The target was a bacterial MaoC-like domain-containing protein.

Target sequence: MLHSLSFEDIELGDELSEAHPDVSMAAVTKFCNAAKHSFERFTDHEAARAEGFPGAIVPGIMSQGLLAAMVHRWAPGCNIKIIDTVFRGSLLVDSEIVMTGAVTDTDEEHRRIELDLTIIAEDGRTGVIGTATVEFPE

Starting binder sequence: MLTKEEKKELLKELAPRALEMIPDLEKAMKESDDEEDRELFAESAMVLDRNRERAIEEGDAVSLEPFQI

Backbone model:
Amino acid sequence: MLHSLSFEDIELGDELSEAHPDVSMAAVTKFCNAAKHSFERFTDHEAARAEGFPGAIVPGIMSQGLLAAMVHRWAPGCNIKIIDTVFRGSLLVDSEIVMTGAVTDTDEEHRRIELDLTIIAEDGRTGVIGTATVEFPE
Amino acid sequence: MLTKEEKKELLKELAPRALEMIPDLEKAMKESDDEEDRELFAESAMVLDRNRERAIEEGDAVSLEPFQI
């Protein structure tokens, strides 16, 4: 049986494994349909360009869900108390984006971990900056 | 800094979008047979709910930056 990550194993400066989420048009369209959030700027590259974007862009709510999933995969069973994001630039649908994270603080008394989170666009620019506070049970 | 009353008024404007989207994502999560899809839909709903819940408790407005909704 595999051990889950425990609070006691986490140290300041620890890095989460990089994630390479699927943001293909098929994946983004499926999310938009599920959320009933199907604007052409998310689902049609040419329509998005007509609006002034470089192509169809990944919805911010999808980006937030992808980051939260990375955190929960890193620490199954943890409770995300806070997750905040700042959108610095668009993330292109059908592109290769990279999500990363790092531990920036630990709080032994409350069993809480602070995380810095980032989504890097295919061209290397920062698309999303995030922070999260996670709490470990027990 | 917004007063408690001002934060409540802002929440009235923001909550309808979250009120509609959260249950839609939860329904999609329950109906999906793809584990990765279910995970994403559940996580997105959770983030929206945390932001709405925290805004109520702490009086902070949910960010509406371009691309969040």

All structures and changes in binding were computed predictions, and none was checked by experiment.

## Candidate 1: E43M and S44N

In binder helix 2, E43 lay against target G65, A68, A69 and H72, hydrogen-bonding to the histidine, while S44 touched target F31 and bonded to the I61 backbone. With E43M and S44N, predicted binding improved, and this candidate became the current lead.

M43 covered target A68, A69 and H72, and binder E39 took over the histidine bond. N44 kept the serine's contacts and added target G65, while binder N51 gained a bond to the target I83 backbone. Methionine plausibly suited the alanine patch better than a charged group did, although neither substitution was tested alone.

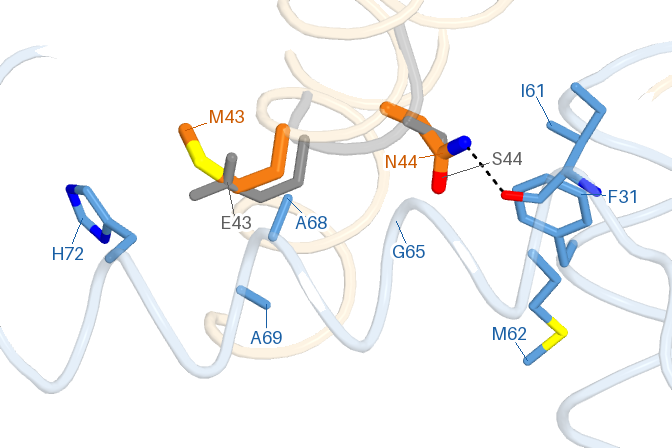
E43M and S44N, with old side chains in gray, new ones in orange and target residues, including F31, I61, A68, A69 and H72, in blue. Here and below, any dashes link polar atoms that lie close in one sampled model; a bond that most other predictions lack is treated as absent in the text.

## Candidate 2: E36D and P66F

E36D shortened a helix 2 residue with no stable target contact, and P66F replaced a loop proline resting on target G60, I61 and F87. Predicted binding was essentially unchanged, and the lead was retained.

D36 formed a salt bridge with target R73, and F66 kept the proline's partners while adding target Q64. These extra contacts brought no evident benefit.

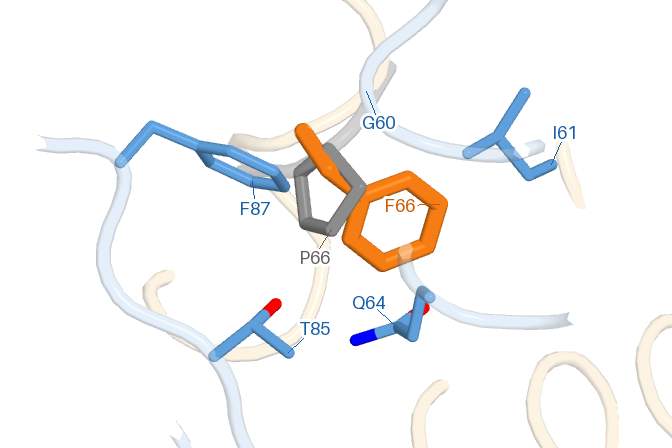
P66F beside target G60, I61, Q64 and F87.

## Candidate 3: M43T and P66K

M43T altered the helix 2 residue covering target A68, A69 and H72, and P66K the loop contact with target G60, I61 and F87. Predicted affinity fell sharply, and both were discarded.

T43 bonded to the target G65 backbone but no longer reached H72. K66 retained only target F87, and binder I69 lost its backbone bond to target G60. Shorter reach at 43 or a charge beside a nonpolar patch at 66 could have been responsible.

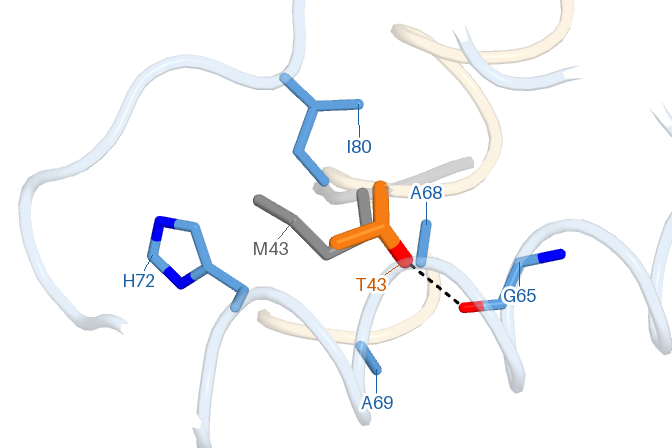
M43T beside target G65, A68, A69 and H72.

## Candidate 4: E39I and M46L

In helix 2, E39 touched target A69, hydrogen-bonded to H72 and formed a salt bridge with R73, while binder M46 rested on target I80. The candidate carrying E39I and M46L was expected to be a weaker binder than the lead and was dropped.

I39 still met target A69 and R73 but could make neither polar interaction, and L46 only grazed target I80. Either loss may have outweighed a new salt bridge between binder E36 and target R73.

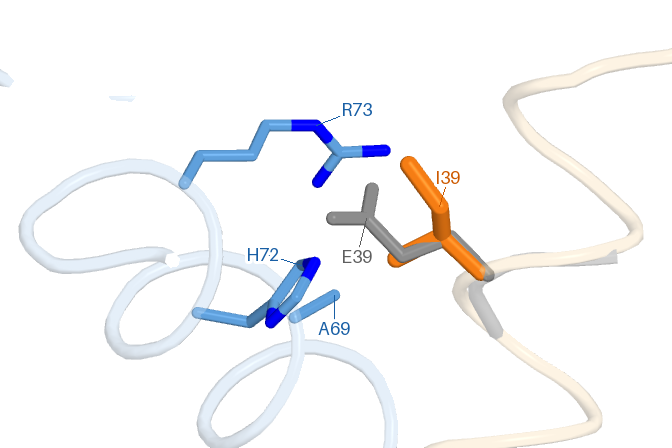
E39I beside target A69, H72 and R73.

## Candidate 5: M21Q and R50F

M21Q changed a helix 1 residue touching target A35 and H37. R50F replaced a helix 2 arginine that hydrogen-bonded to target N79 and the I80 backbone. Predicted binding was much weaker, so the lead stood.

Q21 bonded to target H37 and the A35 backbone, while F50 lay along target I80, K81 and I82 without the arginine's bonds. Binder V47 and N51 both lost target I83. Poorer seating against this strand was one possible cause, and lost nonpolar contact at 21 another.

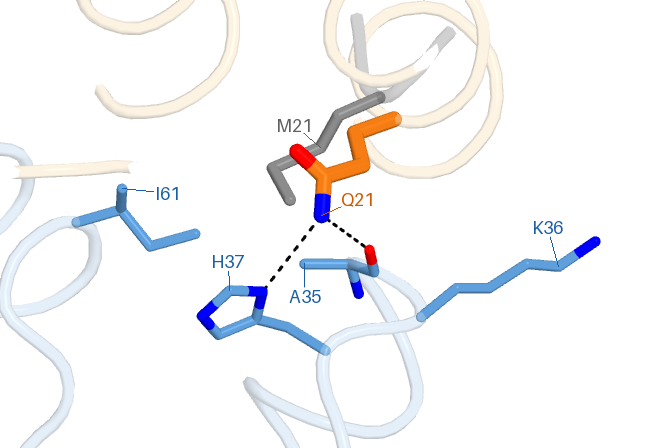
M21Q beside target A35, K36, H37 and I61.

## Candidate 6: R17N and R54N

R17 in helix 1 only brushed target H37, whereas R54 in helix 2 touched target I82 and formed a salt bridge with D84. R17N with R54N reduced predicted binding, and neither was kept.

N17 gained a bond to the target K36 backbone, but N54 made only marginal contact with target K81 and I82. Loss of the charge pair was a likely contributor, along with hydrogen bonds lost at binder E39 and N51.

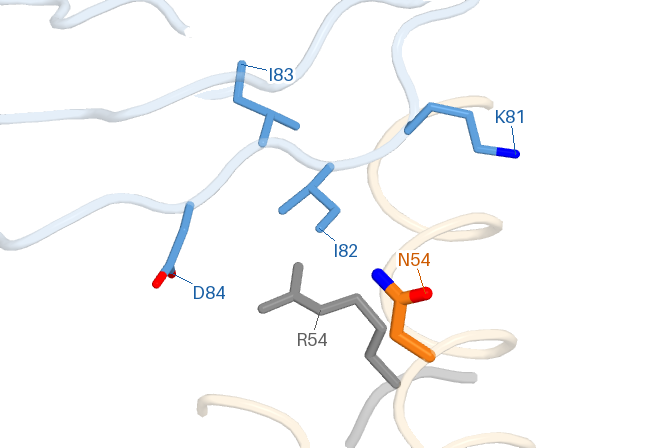
R54N beside target K81, I82, I83 and D84.

## Candidate 7: N44H and I69V

N44H replaced the helix 2 residue that touched target F31 and G65 and bonded to the I61 backbone. I69V shortened the binder's last residue, which touched target G60 and F87 and shared a backbone bond with G60. The pair was far inferior by the score and was rejected.

H44 met target F31, M62 and G65 but lost the I61 bond, while V69 kept its backbone bond and target F87. The bulkier ring may have shifted the helices, since binder A28, D37 and E39 also lost contacts.

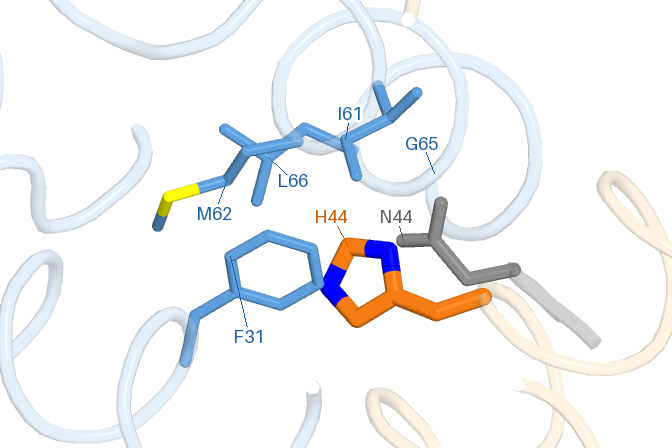
N44H beside target F31, I61, M62 and G65.

## Candidate 8: F67L

F67L changed a binder loop residue that lay against target I61. Predicted affinity rose, and the candidate became the current lead.

L67 still touched target I61, while binder L25 regained target F31 and binder P66 reached target Q64. The smaller nonpolar side chain probably let the surrounding interface settle more closely.

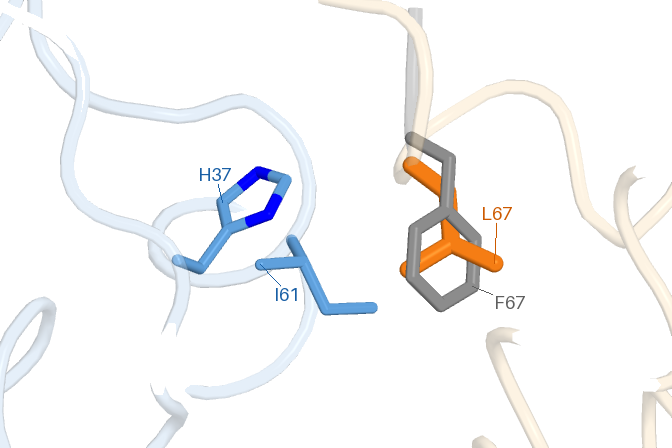
F67L beside target H37 and I61.

## Candidate 9: A28I and N51Y

A28I enlarged a helix 1 residue facing target A34, and N51Y enlarged the helix 2 residue bonded to the target I83 backbone. Predicted binding was greatly reduced, and the lead was retained.

The complex could not be modelled reliably, so no new contacts could be assigned. Crowding at either site, or loss of the asparagine's bond, remained a conjecture.

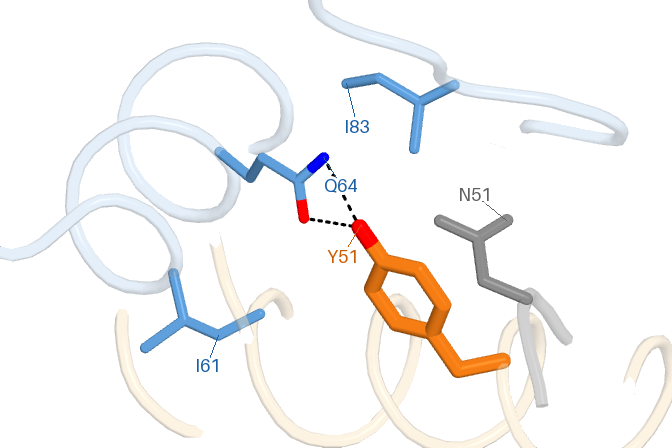
N51Y with target I61, Q64 and I83.

## Candidate 10: I69Q

I69Q put a polar side chain on the terminal loop residue, which touched target G60 and F87. Predicted binding stayed about the same, and the lead kept isoleucine.

Q69 lost the packing against target G60 but preserved the backbone bond to it and the F87 contact. This suggested that the main chain mattered more here than the side chain.

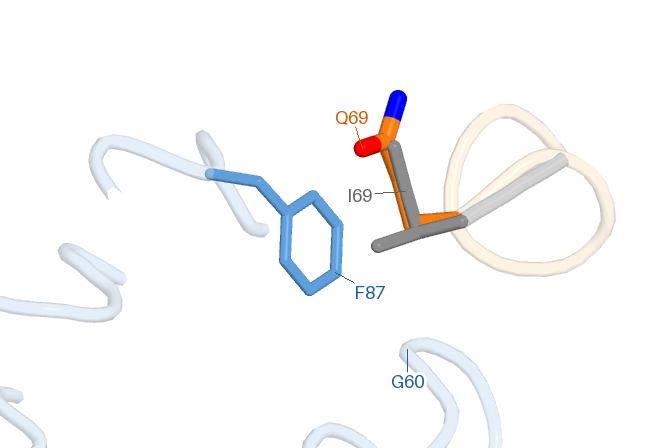
I69Q beside target G60 and F87.

## Candidate 11: F41W and R50K

In helix 2, F41 contacted target F31 and A34, and R50 bonded to target N79 and the I80 backbone. F41W with R50K left predicted binding roughly unchanged, and neither was adopted.

W41 added target K30, while K50 only skimmed the target strand, and binder L25 and L40 lost target F31. Either the arginine's bonds were dispensable or the larger ring offset their loss.

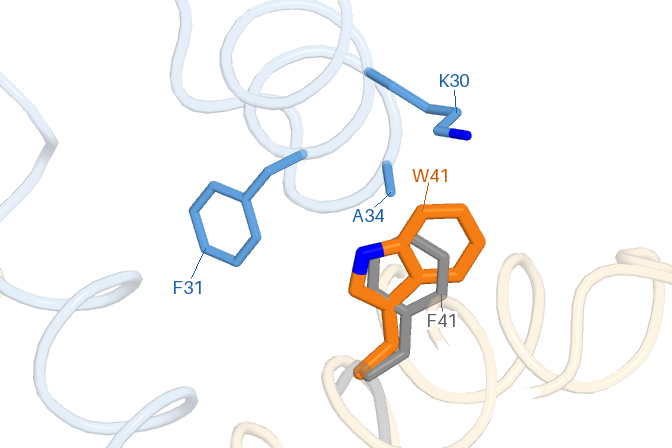
F41W beside target K30, F31 and A34.

## Candidate 12: S63T and Q68F

S63T and Q68F altered binder loop residues in glancing contact with target D84 and R41, respectively. Predicted binding was weaker, and the pair was set aside.

T63 remained peripheral, F68 bonded through its backbone to target R41, and binder N44 lost a bond to the target G65 backbone. These small changes did not clearly explain the decline.

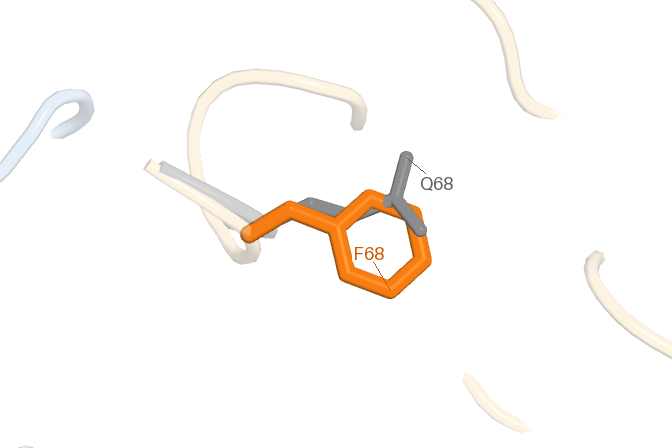
Q68F, with no target residue near enough to be drawn.

## Candidate 13: L40K and R54E

In helix 2, L40 sat against target F31, G65 and L66, and R54 paired with target D84. With L40K and R54E, predicted affinity fell, leaving the lead in place.

K40 kept only target L66, and E54 put a negative charge near target D84. Both looked unfavorable, since one brought charge into a nonpolar patch and the other turned attraction into repulsion, but their effects were not separated.

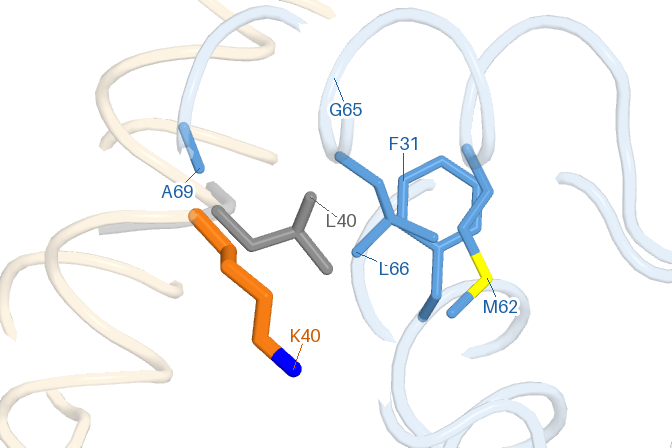
L40K beside target F31, M62, G65 and L66.

## Candidate 14: P66L

P66L replaced the loop proline, which in the current lead touched target G60, I61, Q64 and F87 and shared a backbone bond with I61. Predicted binding was reduced, and proline was kept.

L66 made only faint contact with target Q64 and F87, and the backbone bond disappeared. Nonpolar character alone was apparently insufficient. Given the earlier tolerance of phenylalanine, a ring may have fitted this surface better than a branched or flexible chain.

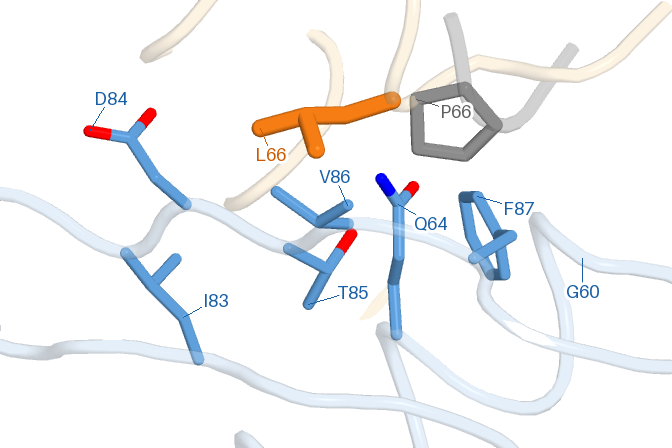
P66L beside target G60, Q64 and the strand from I83 to F87.

## Candidate 15: P66M and L67H

P66M changed the same proline, seated on target G60, I61, Q64 and F87, and L67H changed its loop neighbor on target I61. This candidate was expected to be a much weaker binder and was discarded.

Neither new residue held a stable contact, and binder I69 lost its backbone bond to target G60. The loop appeared to have loosened once it lacked both the ring and the adjacent nonpolar side chain.

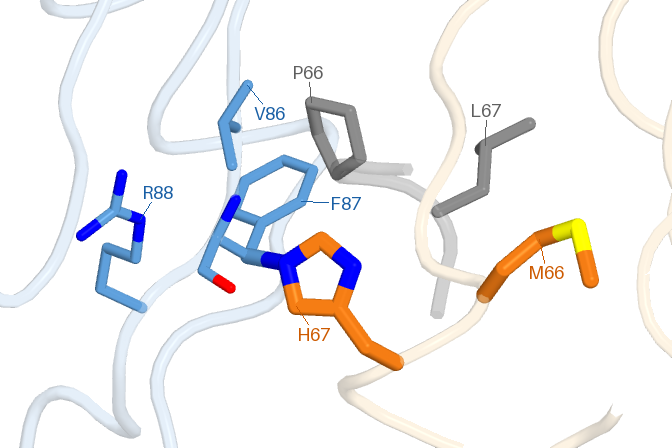
P66M and L67H near target V86, F87 and R88, with the old binder overlaid on the new pose.

## Candidate 16: I69H

I69H placed a polar ring at the binder's terminus, where isoleucine touched target G60 and F87. Predicted affinity was about level, and the lead was not replaced.

H69 kept the backbone bond to target G60 and contact with F87, although binder N44 lost its bond to target I61. As with glutamine, the result pointed to a tolerant position.

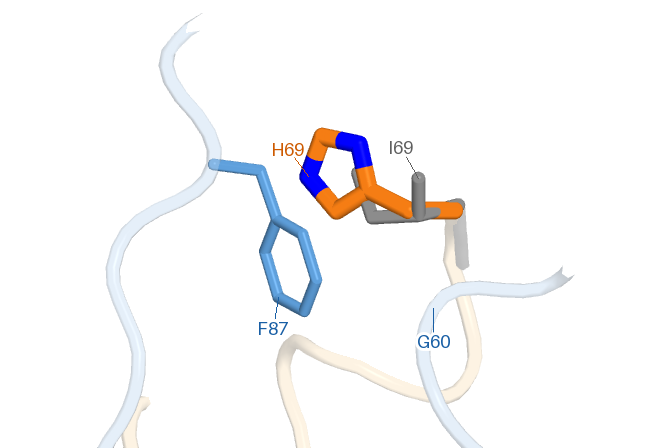
I69H beside target G60 and F87.

## Candidate 17: M21I and V47A

M21 in helix 1 rested on target A35 and H37, and V47 in helix 2 on target Q64 and I83. With M21I and V47A, predicted binding was stronger, and the candidate became the current lead.

I21 added target I61. A47 kept target Q64 and gave up I83, while binder N51 gained a bond to target Q64 and binder R50 reached target K81. Isoleucine may have filled its site better, or alanine may have let helix 2 approach more closely.

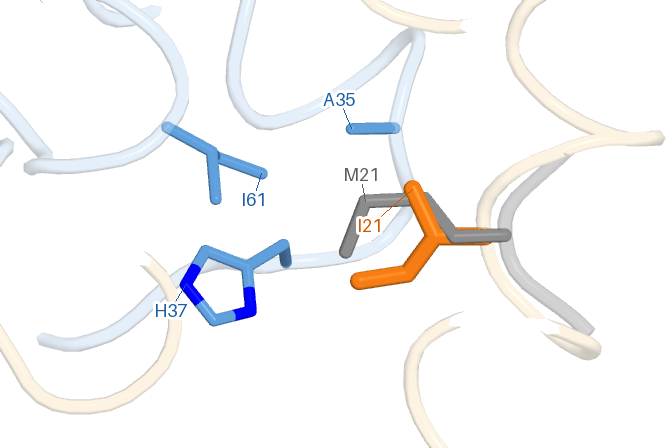
M21I beside target A35, H37 and I61.

## Candidate 18: D24S and N51S

D24S removed the helix 1 carboxylate paired with target K36. N51S shortened the helix 2 residue bonded to target Q64 and the I83 backbone. Predicted affinity fell steeply, and both were rejected.

No dependable binding arrangement emerged. Serine was perhaps too short to maintain either set of polar interactions. Both candidates that altered N51 behaved this way, but each carried a second substitution.

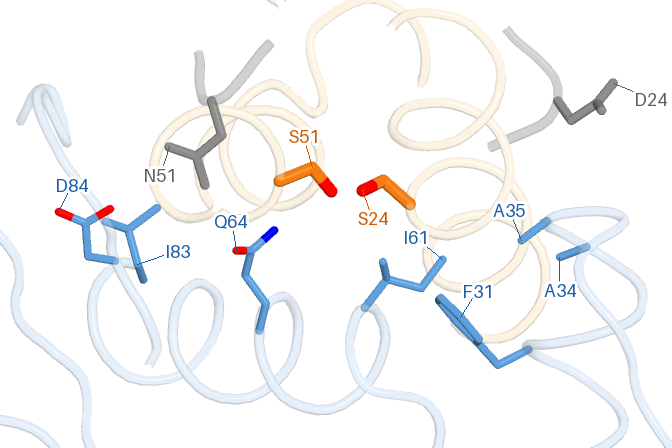
D24S and N51S overlaid on the earlier design's pose, with target F31, A34, A35, Q64 and I83 among the residues drawn.

## Final design and target preferences

Candidate 17 was the best design overall, carrying M21I, E43M, S44N, V47A and F67L. Its predicted binding was far stronger than that of the starting design, and its interface was modelled with confidence.

Final binder sequence: MLTKEEKKELLKELAPRALEIIPDLEKAMKESDDEEDRELFAMNAMALDRNRERAIEEGDAVSLEPLQI

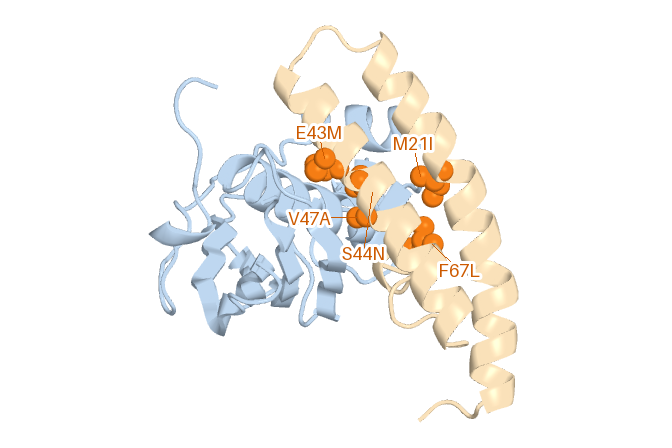
The final complex, with the target in pale blue, the binder in pale orange and side chains differing from the start as orange spheres.

The predictions favored a nonpolar core, with binder I21, L25, A28, L40 and F41 covering the target surface around F31, A34, A35 and L66, and binder M43 over target A68 and A69. Compact residues were favored nearby: alanine at binder position 47, and asparagines at 44 and 51 that bonded to the target backbone. Around this core, binder D24, D37, E39 and R54 complemented the charges of target K36, K30, R73 and D84, respectively. Most of these preferences rested on paired substitutions or on modelled contacts alone.

Single substitutions gave clearer evidence in the binder loop, where the predictions favored proline over leucine at 66 and leucine over phenylalanine at 67. Position 69 accepted polar side chains while its backbone bond persisted. The predictions argued against combinations that put lysine on nonpolar patches, removed or reversed salt bridges, added bulk at binder positions 28, 44 or 51, or placed flexible chains at 66.